Researcher: Here are the two chains. The target is a polymer-forming cytoskeletal protein from Spirochaetota, possibly just one domain of it, and the binder is a nanobody, numbered sequentially along its chain.

Target sequence: MQALLMGPRRKPRDKPLLHATELSASTKLQGDLRADGSLLLKGNYAGTLASSSHVTIDREAVMESCTLTSLSLSVFGRFSGTIHAEGFVEILGKASVSALIDAPRVEIADTAHFEGQIRMPGVGD

Starting nanobody: QVQLQESGGGLVQAGGSLRLSCAASGSVTSRHMMGWYRQAPGKQREFVAISLGGLTTYAGSVKGRFTISRDNAKNTVYLQMNSLEPEDTAVYYCNVIKRLSVYWGQGTQVTVSA

Computed backbone of the complex, before any changes:
Amino acid sequence: MQALLMGPRRKPRDKPLLHATELSASTKLQGDLRADGSLLLKGNYAGTLASSSHVTIDREAVMESCTLTSLSLSVFGRFSGTIHAEGFVEILGKASVSALIDAPRVEIADTAHFEGQIRMPGVGD
Amino acid sequence: QVQLQESGGGLVQAGGSLRLSCAASGSVTSRHMMGWYRQAPGKQREFVAISLGGLTTYAGSVKGRFTISRDNAKNTVYLQMNSLEPEDTAVYYCNVIKRLSVYWGQGTQVTVSA
């Protein structure tokens, strides 16, 4: 299910257990995207990205000048901009992230590259 | 619901300075990210600067020339722009992230003449 360019998609009362939207590796998009479910981003994206659930930025994905808010976030690709996560952020694999991160929990793999600042609500850094 | 109102744009000669303001309505606090982005004609909207609490981050192209600051009592974020260059010409947008929503202002035009 693609949420890009469409309003929120509602499921009937017999909905599946989880919603997922995938943007393919050949996708190059800019604009504002809001999703009610999980997102898997494999292509290039710029702009505002909001999800009520988990976002995965896949290994080939390039997110430039993005403003992202989600429940949680896993980054395997490249991201620059700002991140607000209400749960956690994981920067994994050989990810390259240049951002201001606001999240209560952030994990960064030894193989990943991070430049920027992290604020954890209620914890001095 | 948050509303954002930018002001302070205008025409300035290269080397000059401007100060932008963005007033937020609603219950915006220092715990919400506020920032500035810009969009030149035919280009993507690009990051300029972000403020969260006492933390600030800048795009490389503006670091050292632009300063973001914040007045939490007025719910207002500022962008002091010095040593302006023609390539800084753009519509400048303020934003705020509150919960799972991103709110944008309507933008203010900055034009830097050679």

Where does the nanobody sit?

Modeller: Across a face of neighboring strands on the target, rich in threonine. CDR3 covers one side: Ile97 packs against target Thr67, Thr69 and His84, Leu100 against Ser52, Ser70 and Glu86, and Val102 against Thr48 and Thr67. CDR2 covers the other, with Leu52 on target Asp102 and Arg119, Leu55 on Arg119, and Thr57 hydrogen-bonded to Gln117. Met33 of CDR1 lies between them, on target Thr82, Leu100 and Asp102. Nothing here is measured: the structures and the binding verdicts alike are computed.

Researcher: The starting design is the first baseline. Begin in CDR3 with p.Ile97Gln. How does it fare?

Modeller: Predicted binding is weaker, so Ile97 stays. In the baseline it rests on target Thr67, Thr69 and His84. The model can't place Gln97 with confidence, so its new contacts are unknown. A likely reason is polarity: glutamine gives up the greasy surface that isoleucine offers here.

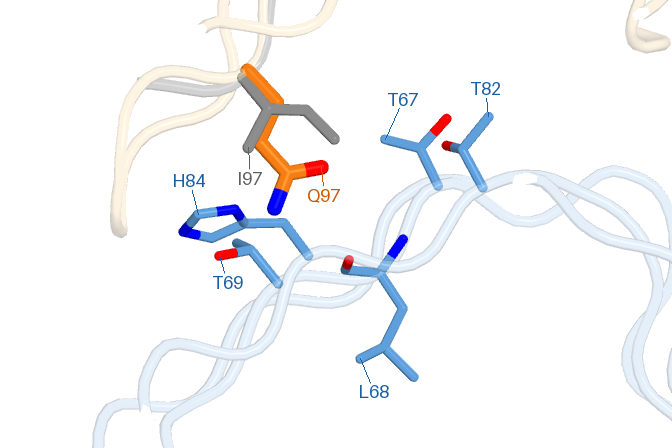
Binder p.Ile97Gln laid onto the earlier design's pose, old side chain gray, new one orange, and target residues Thr67, Thr69, Thr82 and His84 in blue. The close-ups each come from a single predicted structure, whose polar contacts are dashed; some don't hold up in repeat predictions, and the text doesn't count them.

Researcher: Next, CDR2: p.Leu52Trp on the same baseline.

Modeller: This edit is predicted to be harmful, and the baseline is unchanged. Leu52 packs against target Asp102 and Arg119, while Trp52 has no reliable modelled position. Tryptophan is much larger than leucine, so the space beside those two residues may be too tight for it.

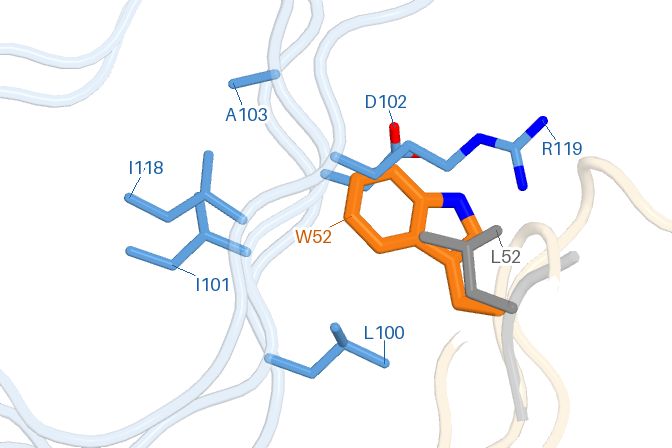
Binder p.Leu52Trp laid onto the earlier design's pose, with target Leu100, Asp102 and Arg119.

Researcher: Now four edits together: p.Leu52Tyr/Gly54Asn/Thr56Leu/Arg99Gly. The first three are in CDR2, the last in CDR3.

Modeller: Computed binding goes down, and none of the four is kept. Before the change, Leu52 packs on target Asp102 and Arg119, Gly54 only grazes Arg119, and the backbones of Thr56 and Arg99 hydrogen-bond to Gln117 and Thr69. None of the replacements is placed confidently. Glycine is the most flexible residue, so it may hold the loop at 99 less firmly, but this round can't divide the blame among the four.

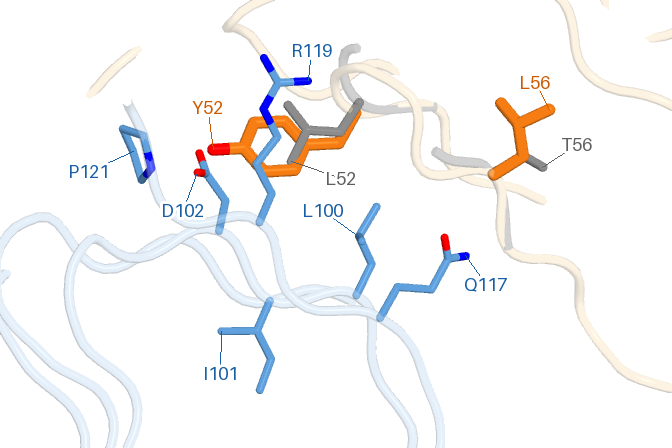
Binder p.Leu52Tyr and p.Thr56Leu laid onto the earlier design's pose, with target Asp102, Gln117 and Arg119.

Researcher: Back to a single edit in CDR2, p.Leu55Gln.

Modeller: The variant is less likely to bind, by the model, so Leu55 remains. That leucine packs against target Arg119, and the model is unsure where Gln55 goes. The loss probably reflects a polar side chain replacing a hydrophobic one of similar length.

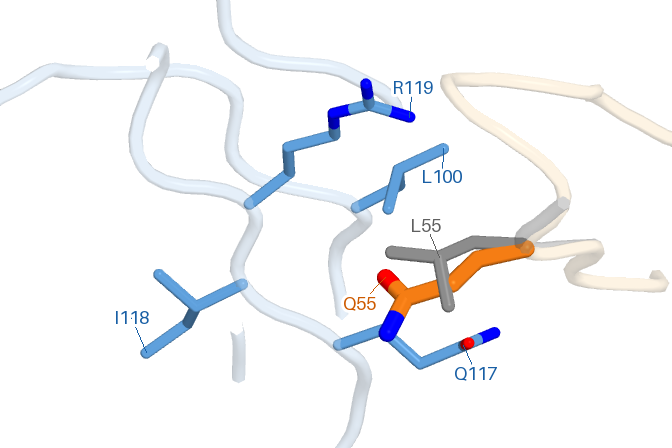
Binder p.Leu55Gln laid onto the earlier design's pose, with target Leu100, Gln117 and Arg119.

Researcher: And p.Val102Ala, toward the end of CDR3?

Modeller: Predicted binding weakens, and Val102 is retained. It packs on target Thr48 and Thr67. Ala102 isn't confidently positioned, but alanine is smaller, so it presumably covers less of those threonines.

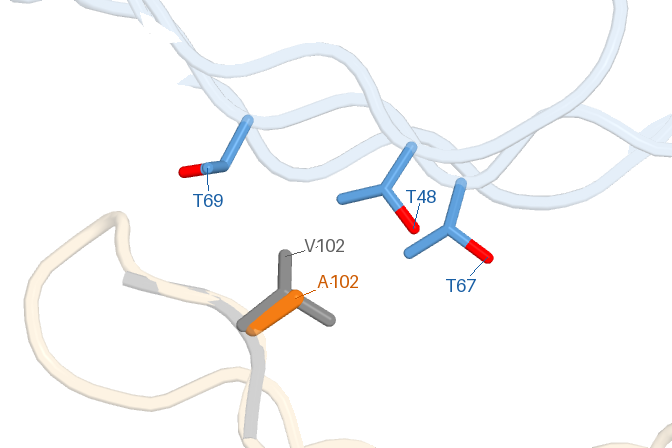
Binder p.Val102Ala laid onto the earlier design's pose, with target Thr48, Thr67 and Thr69.

Researcher: p.Thr57Ala, at the far end of CDR2?

Modeller: Harmful, the model predicts, and the baseline stands. Thr57 hydrogen-bonds to target Gln117. Alanine's side chain can't form a hydrogen bond, which may account for the drop, although the pose around Ala57 is uncertain.

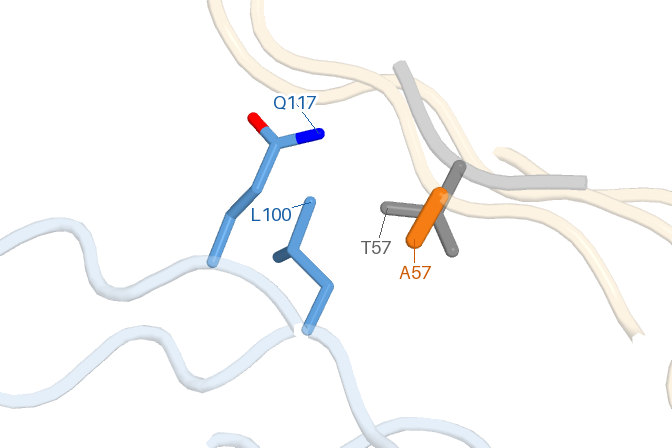
Binder p.Thr57Ala, with target Leu100 and Gln117.

Researcher: Another combination: p.Leu52Tyr/Gly53Ser/Leu55Val/Leu100Ile, three in CDR2 and one in CDR3.

Modeller: Computed binding falls, and all four are dropped. Leu52 and Leu55 both pack on target Arg119, with Leu52 also on Asp102. Gly53 makes only marginal contact with Arg119, and Leu100 packs on Ser52, Ser70 and Glu86. The new side chains have no dependable placement. Valine is shorter than leucine and may reach less of Arg119, but the four effects can't be separated.

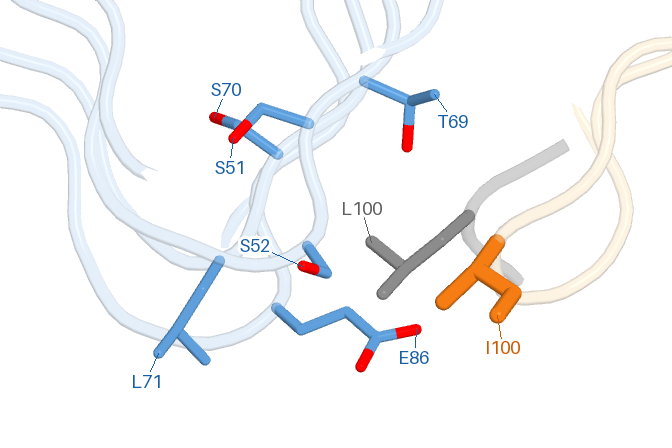
Binder p.Leu100Ile laid onto the earlier design's pose, with target Ser52, Ser70, Leu71 and Glu86.

Researcher: Position 55 again, this time p.Leu55Phe.

Modeller: By the model, this version is less likely to bind, so Leu55 is kept. The contact at stake is the same packing on target Arg119, and Phe55 can't be placed with confidence. Phenylalanine is hydrophobic too, so polarity isn't the issue here; its greater bulk may be.

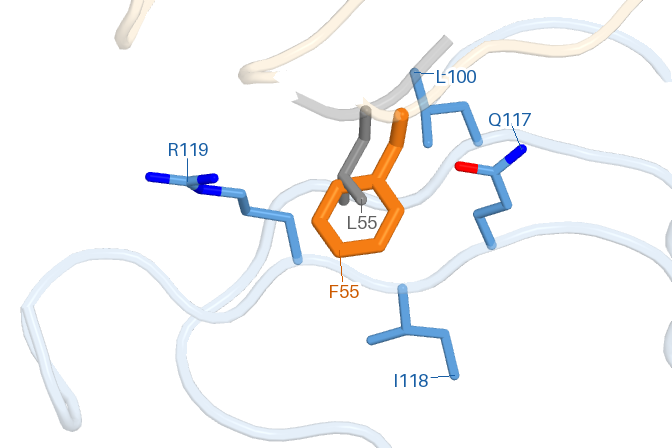
Binder p.Leu55Phe, with target Leu100, Gln117 and Arg119.

Researcher: p.Ile97Asn in CDR3?

Modeller: Predicted binding is again weaker, and the baseline holds. Ile97 is the residue on target Thr67, Thr69 and His84. Asn97 is left without a trustworthy pose. As with glutamine, a polar side chain probably suits this packing position poorly.

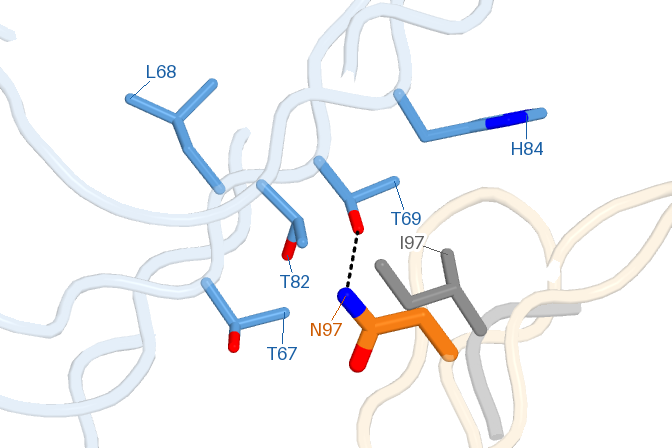
Binder p.Ile97Asn, with target Thr67, Thr69, Thr82 and His84.

Researcher: Two residues along, p.Arg99His.

Modeller: Predicted binding is stronger, and His99 joins the baseline. The backbone of Arg99 hydrogen-bonds to target Thr69; the backbone of His99 keeps that bond and adds one to His84. Elsewhere, binder Gln44 now packs on target Gln30. The extra backbone bond may help, though it says little about the histidine side chain itself.

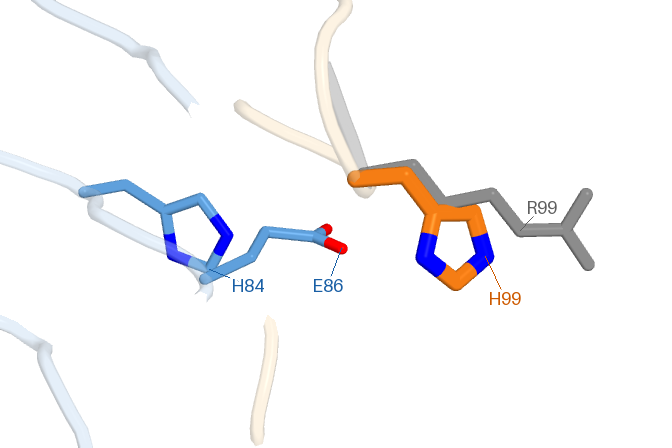
Binder p.Arg99His, with target His84 and Glu86.

Researcher: On the His99 baseline, p.Leu100Phe.

Modeller: Computed binding goes up, so Phe100 is carried forward as well. Leu100 packs on target Ser52, Ser70 and Glu86, and its backbone hydrogen-bonds to Arg34. Phe100 keeps all of that and also reaches Ser51 and Leu71. Its larger hydrophobic surface is the likely reason.

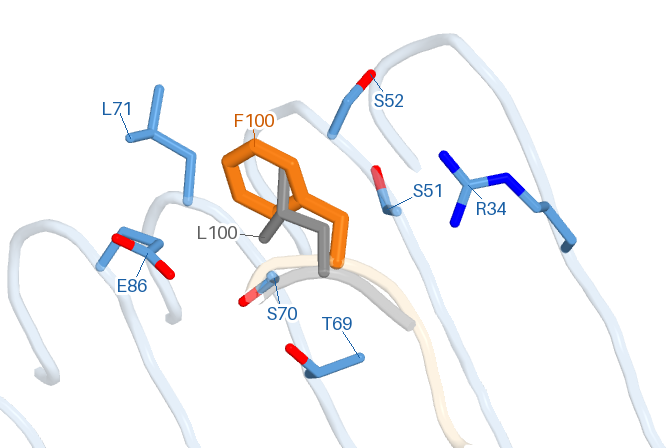
Binder p.Leu100Phe, with target Arg34, Ser51, Ser52, Ser70, Leu71 and Glu86.

Researcher: With His99 and Phe100 in place, p.Leu52Tyr on its own.

Modeller: Predicted binding is much weaker, and Leu52 stays. It still packs on target Asp102 and Arg119, whereas Tyr52 finds no settled position in the model. Tyrosine is bulkier than leucine, so size is again a plausible problem. This also suggests that the same edit did harm in the two earlier combinations, without proving it.

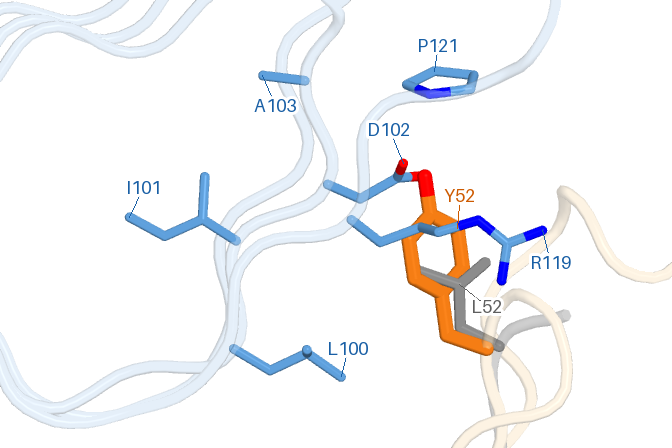
Binder p.Leu52Tyr laid onto the earlier design's pose, with target Leu100, Asp102 and Arg119.

Researcher: Next door, p.Gly53Asp.

Modeller: This one is predicted to be harmless: binding comes out about the same, and the edit isn't adopted. Gly53 makes only slight contact with target Arg119, while Asp53 packs on it and forms a salt bridge. Opposite charges explain the new contact, but the contacts don't show why it brings no gain.

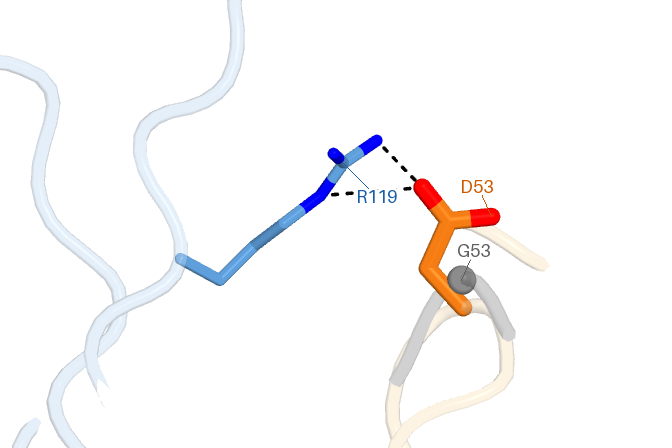
Binder p.Gly53Asp, with target Arg119.

Researcher: A set of four: p.Ile50Ser/Gly53Asn/Gly54Arg in CDR2, with p.Ile97Val in CDR3.

Modeller: The set is predicted to be strongly harmful, and the baseline doesn't move. Ile50 packs on target Thr82, and Ile97 on Thr67, Thr69 and His84. Gly53 just brushes Arg119, and Gly54 has no steady target contact. None of the new side chains is confidently placed. Serine at 50 is small and polar, so lost hydrophobic packing may contribute, but no single edit can be blamed.

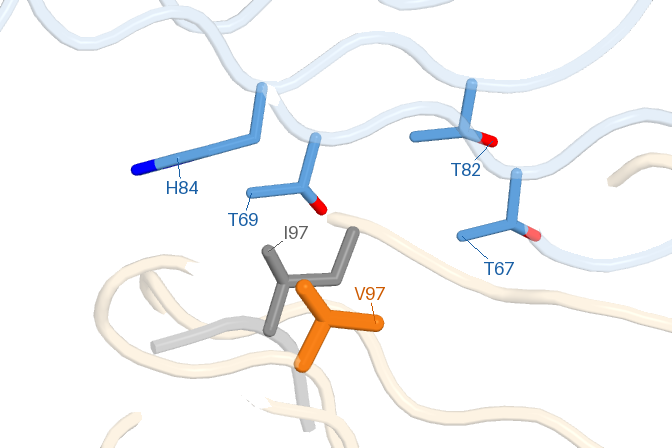
Binder p.Ile97Val, with target Thr67, Thr69, Thr82 and His84.

Researcher: Position 102 once more: p.Val102Phe.

Modeller: Predicted binding is far stronger, and Phe102 enters the baseline beside His99 and Phe100. Val102 touches target Thr48 and Thr67; Phe102 covers those plus Ala50 and Thr69. Binder Tyr37 and Trp104 now pack on Thr48 too. There are losses: Thr57 no longer bonds to Gln117, and Ile97 no longer packs on Thr67. The broad hydrophobic ring probably more than makes up for them.

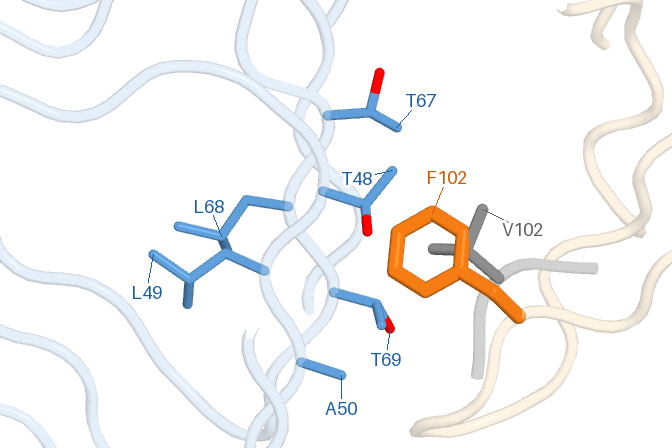
Binder p.Val102Phe, with target Thr48, Ala50, Thr67 and Thr69.

Researcher: What about p.Ile97Phe on this new baseline?

Modeller: Computed binding drops sharply, and Ile97 is kept. It now packs on target Thr69 and His84, and the model has no clear position for Phe97. Phenylalanine is hydrophobic but larger than isoleucine, so there may not be room for it at this spot.

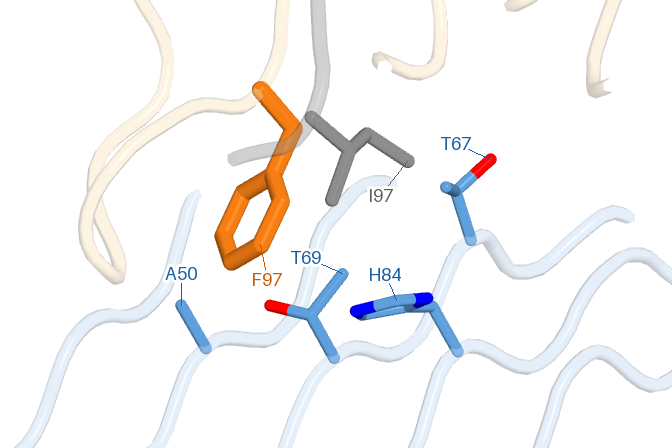
Binder p.Ile97Phe, with target Ala50, Thr67, Thr69 and His84.

Researcher: Over to CDR1, with p.Arg31His.

Modeller: Little changes: predicted binding is about level, and Arg31 stays for now. Arg31 has only slight contact with target Asp102 and Arg119, whereas His31 hydrogen-bonds to Arg119. Evidently that bond alone isn't enough to shift the prediction, and the contacts don't say why.

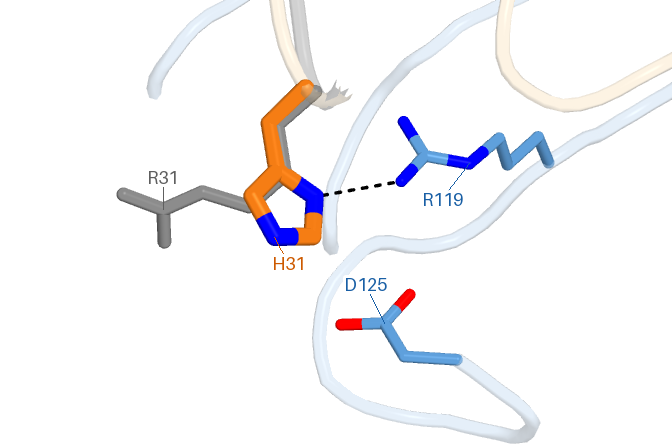
Binder p.Arg31His, with target Arg119 and Asp125.

Researcher: Four at once, across all three loops: p.Arg31Gln/Gly53Asp/Thr57Asn/His99Arg. The last restores the original residue at 99.

Modeller: The combination is more likely to bind, by the model, and all four edits are carried forward. Gln31 hydrogen-bonds to target Arg119, where Arg31 hardly makes contact. Asp53 forms a salt bridge with Arg119, though it also sits near Asp125, which has the same charge. Asn57 replaces packing on Leu100 with hydrogen bonds to Thr82 and to the backbone of Gly81.

At 99, the backbone bond to target Thr69 survives, and the side chain exchanges a hydrogen bond to Glu86 for packing on it. Leu55 also regains its packing on Arg119. The added polar contacts may help together, but the gain can't be assigned to any one edit. Gly53Asp makes no difference when tried alone on an earlier baseline.

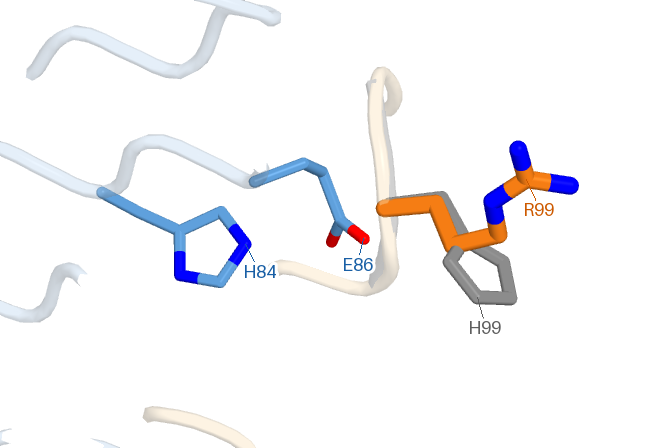
Binder p.His99Arg, with target His84 and Glu86.

Researcher: On that baseline, p.Leu52Gln in CDR2.

Modeller: Predicted binding is weaker, so Leu52 is retained. Leu52 packs on both target Asp102 and Arg119; Gln52 keeps only Arg119, although Asp53 now packs there as well. Glutamine is about as long as leucine but polar, so the loss of hydrophobic packing is the likely cause.

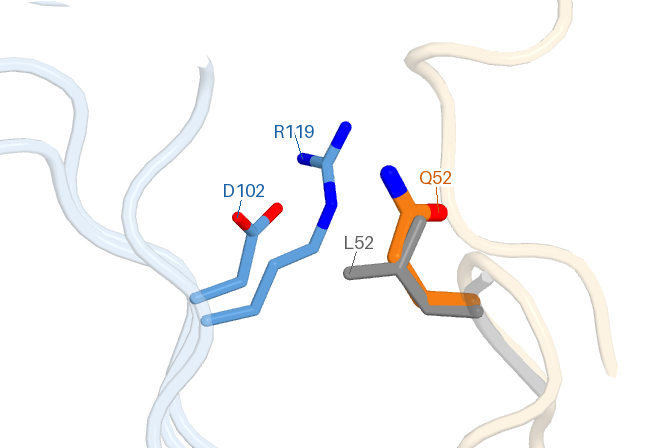
Binder p.Leu52Gln, with target Asp102 and Arg119.

Researcher: Which design comes out best overall?

Modeller: The baseline from the four-edit round before this one. It differs from the start by p.Arg31Gln/Gly53Asp/Thr57Asn/Leu100Phe/Val102Phe, with Arg99 back in its original form, and its predicted binding is far stronger than the starting design's. Whether it binds in reality is unknown.

Best design: QVQLQESGGGLVQAGGSLRLSCAASGSVTSQHMMGWYRQAPGKQREFVAISLDGLTNYAGSVKGRFTISRDNAKNTVYLQMNSLEPEDTAVYYCNVIKRFSFYWGQGTQVTVSA

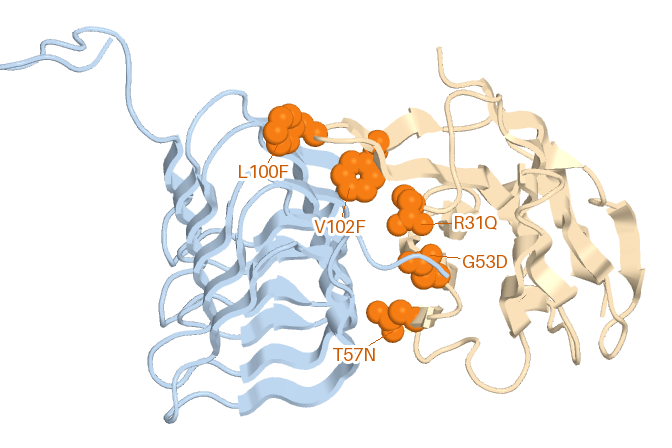
The whole complex, target in pale blue and nanobody in pale orange, with the side chains that differ from the start as orange spheres.

Researcher: So what does this target want from a binder?

Modeller: The predictions favor a hydrophobic core with polar contacts around it, and each position has its own size limit.

In CDR3, 102 and 100 favor a large aromatic side chain. Phenylalanine at 102 spreads over target Thr48, Ala50, Thr67 and Thr69, and gives the biggest single gain, while alanine there is worse. Phenylalanine at 100 covers the patch from Ser51 to Leu71, along with Glu86. Position 97 is different: isoleucine suits target Thr69 and His84, while glutamine, asparagine and phenylalanine all lower predicted binding. Valine there is tried only within a losing set, so it remains unresolved.

In CDR2, leucine is the best residue tried at 52 and 55, beside target Arg119. Glutamine is worse at both, and so are the larger aromatics: tryptophan and tyrosine at 52, phenylalanine at 55. Position 57 favors a side chain that can hydrogen-bond. Alanine is worse, and asparagine belongs to a winning set, though it isn't tested alone.

Around the edge, Gln31 and Asp53 both engage target Arg119. They come with the better design, but their separate value is unproven, and Asp53 alone is neutral. At 99, both arginine and histidine appear in improved designs, so the predictions don't settle that choice.

What to avoid, then, is polar side chains at 52, 55 and 97, aromatic bulk at those same three positions, and trimming at 102. A new hydrogen bond or salt bridge to Arg119 shouldn't be counted as a gain by itself: twice, such a contact appears and predicted binding stays where it was.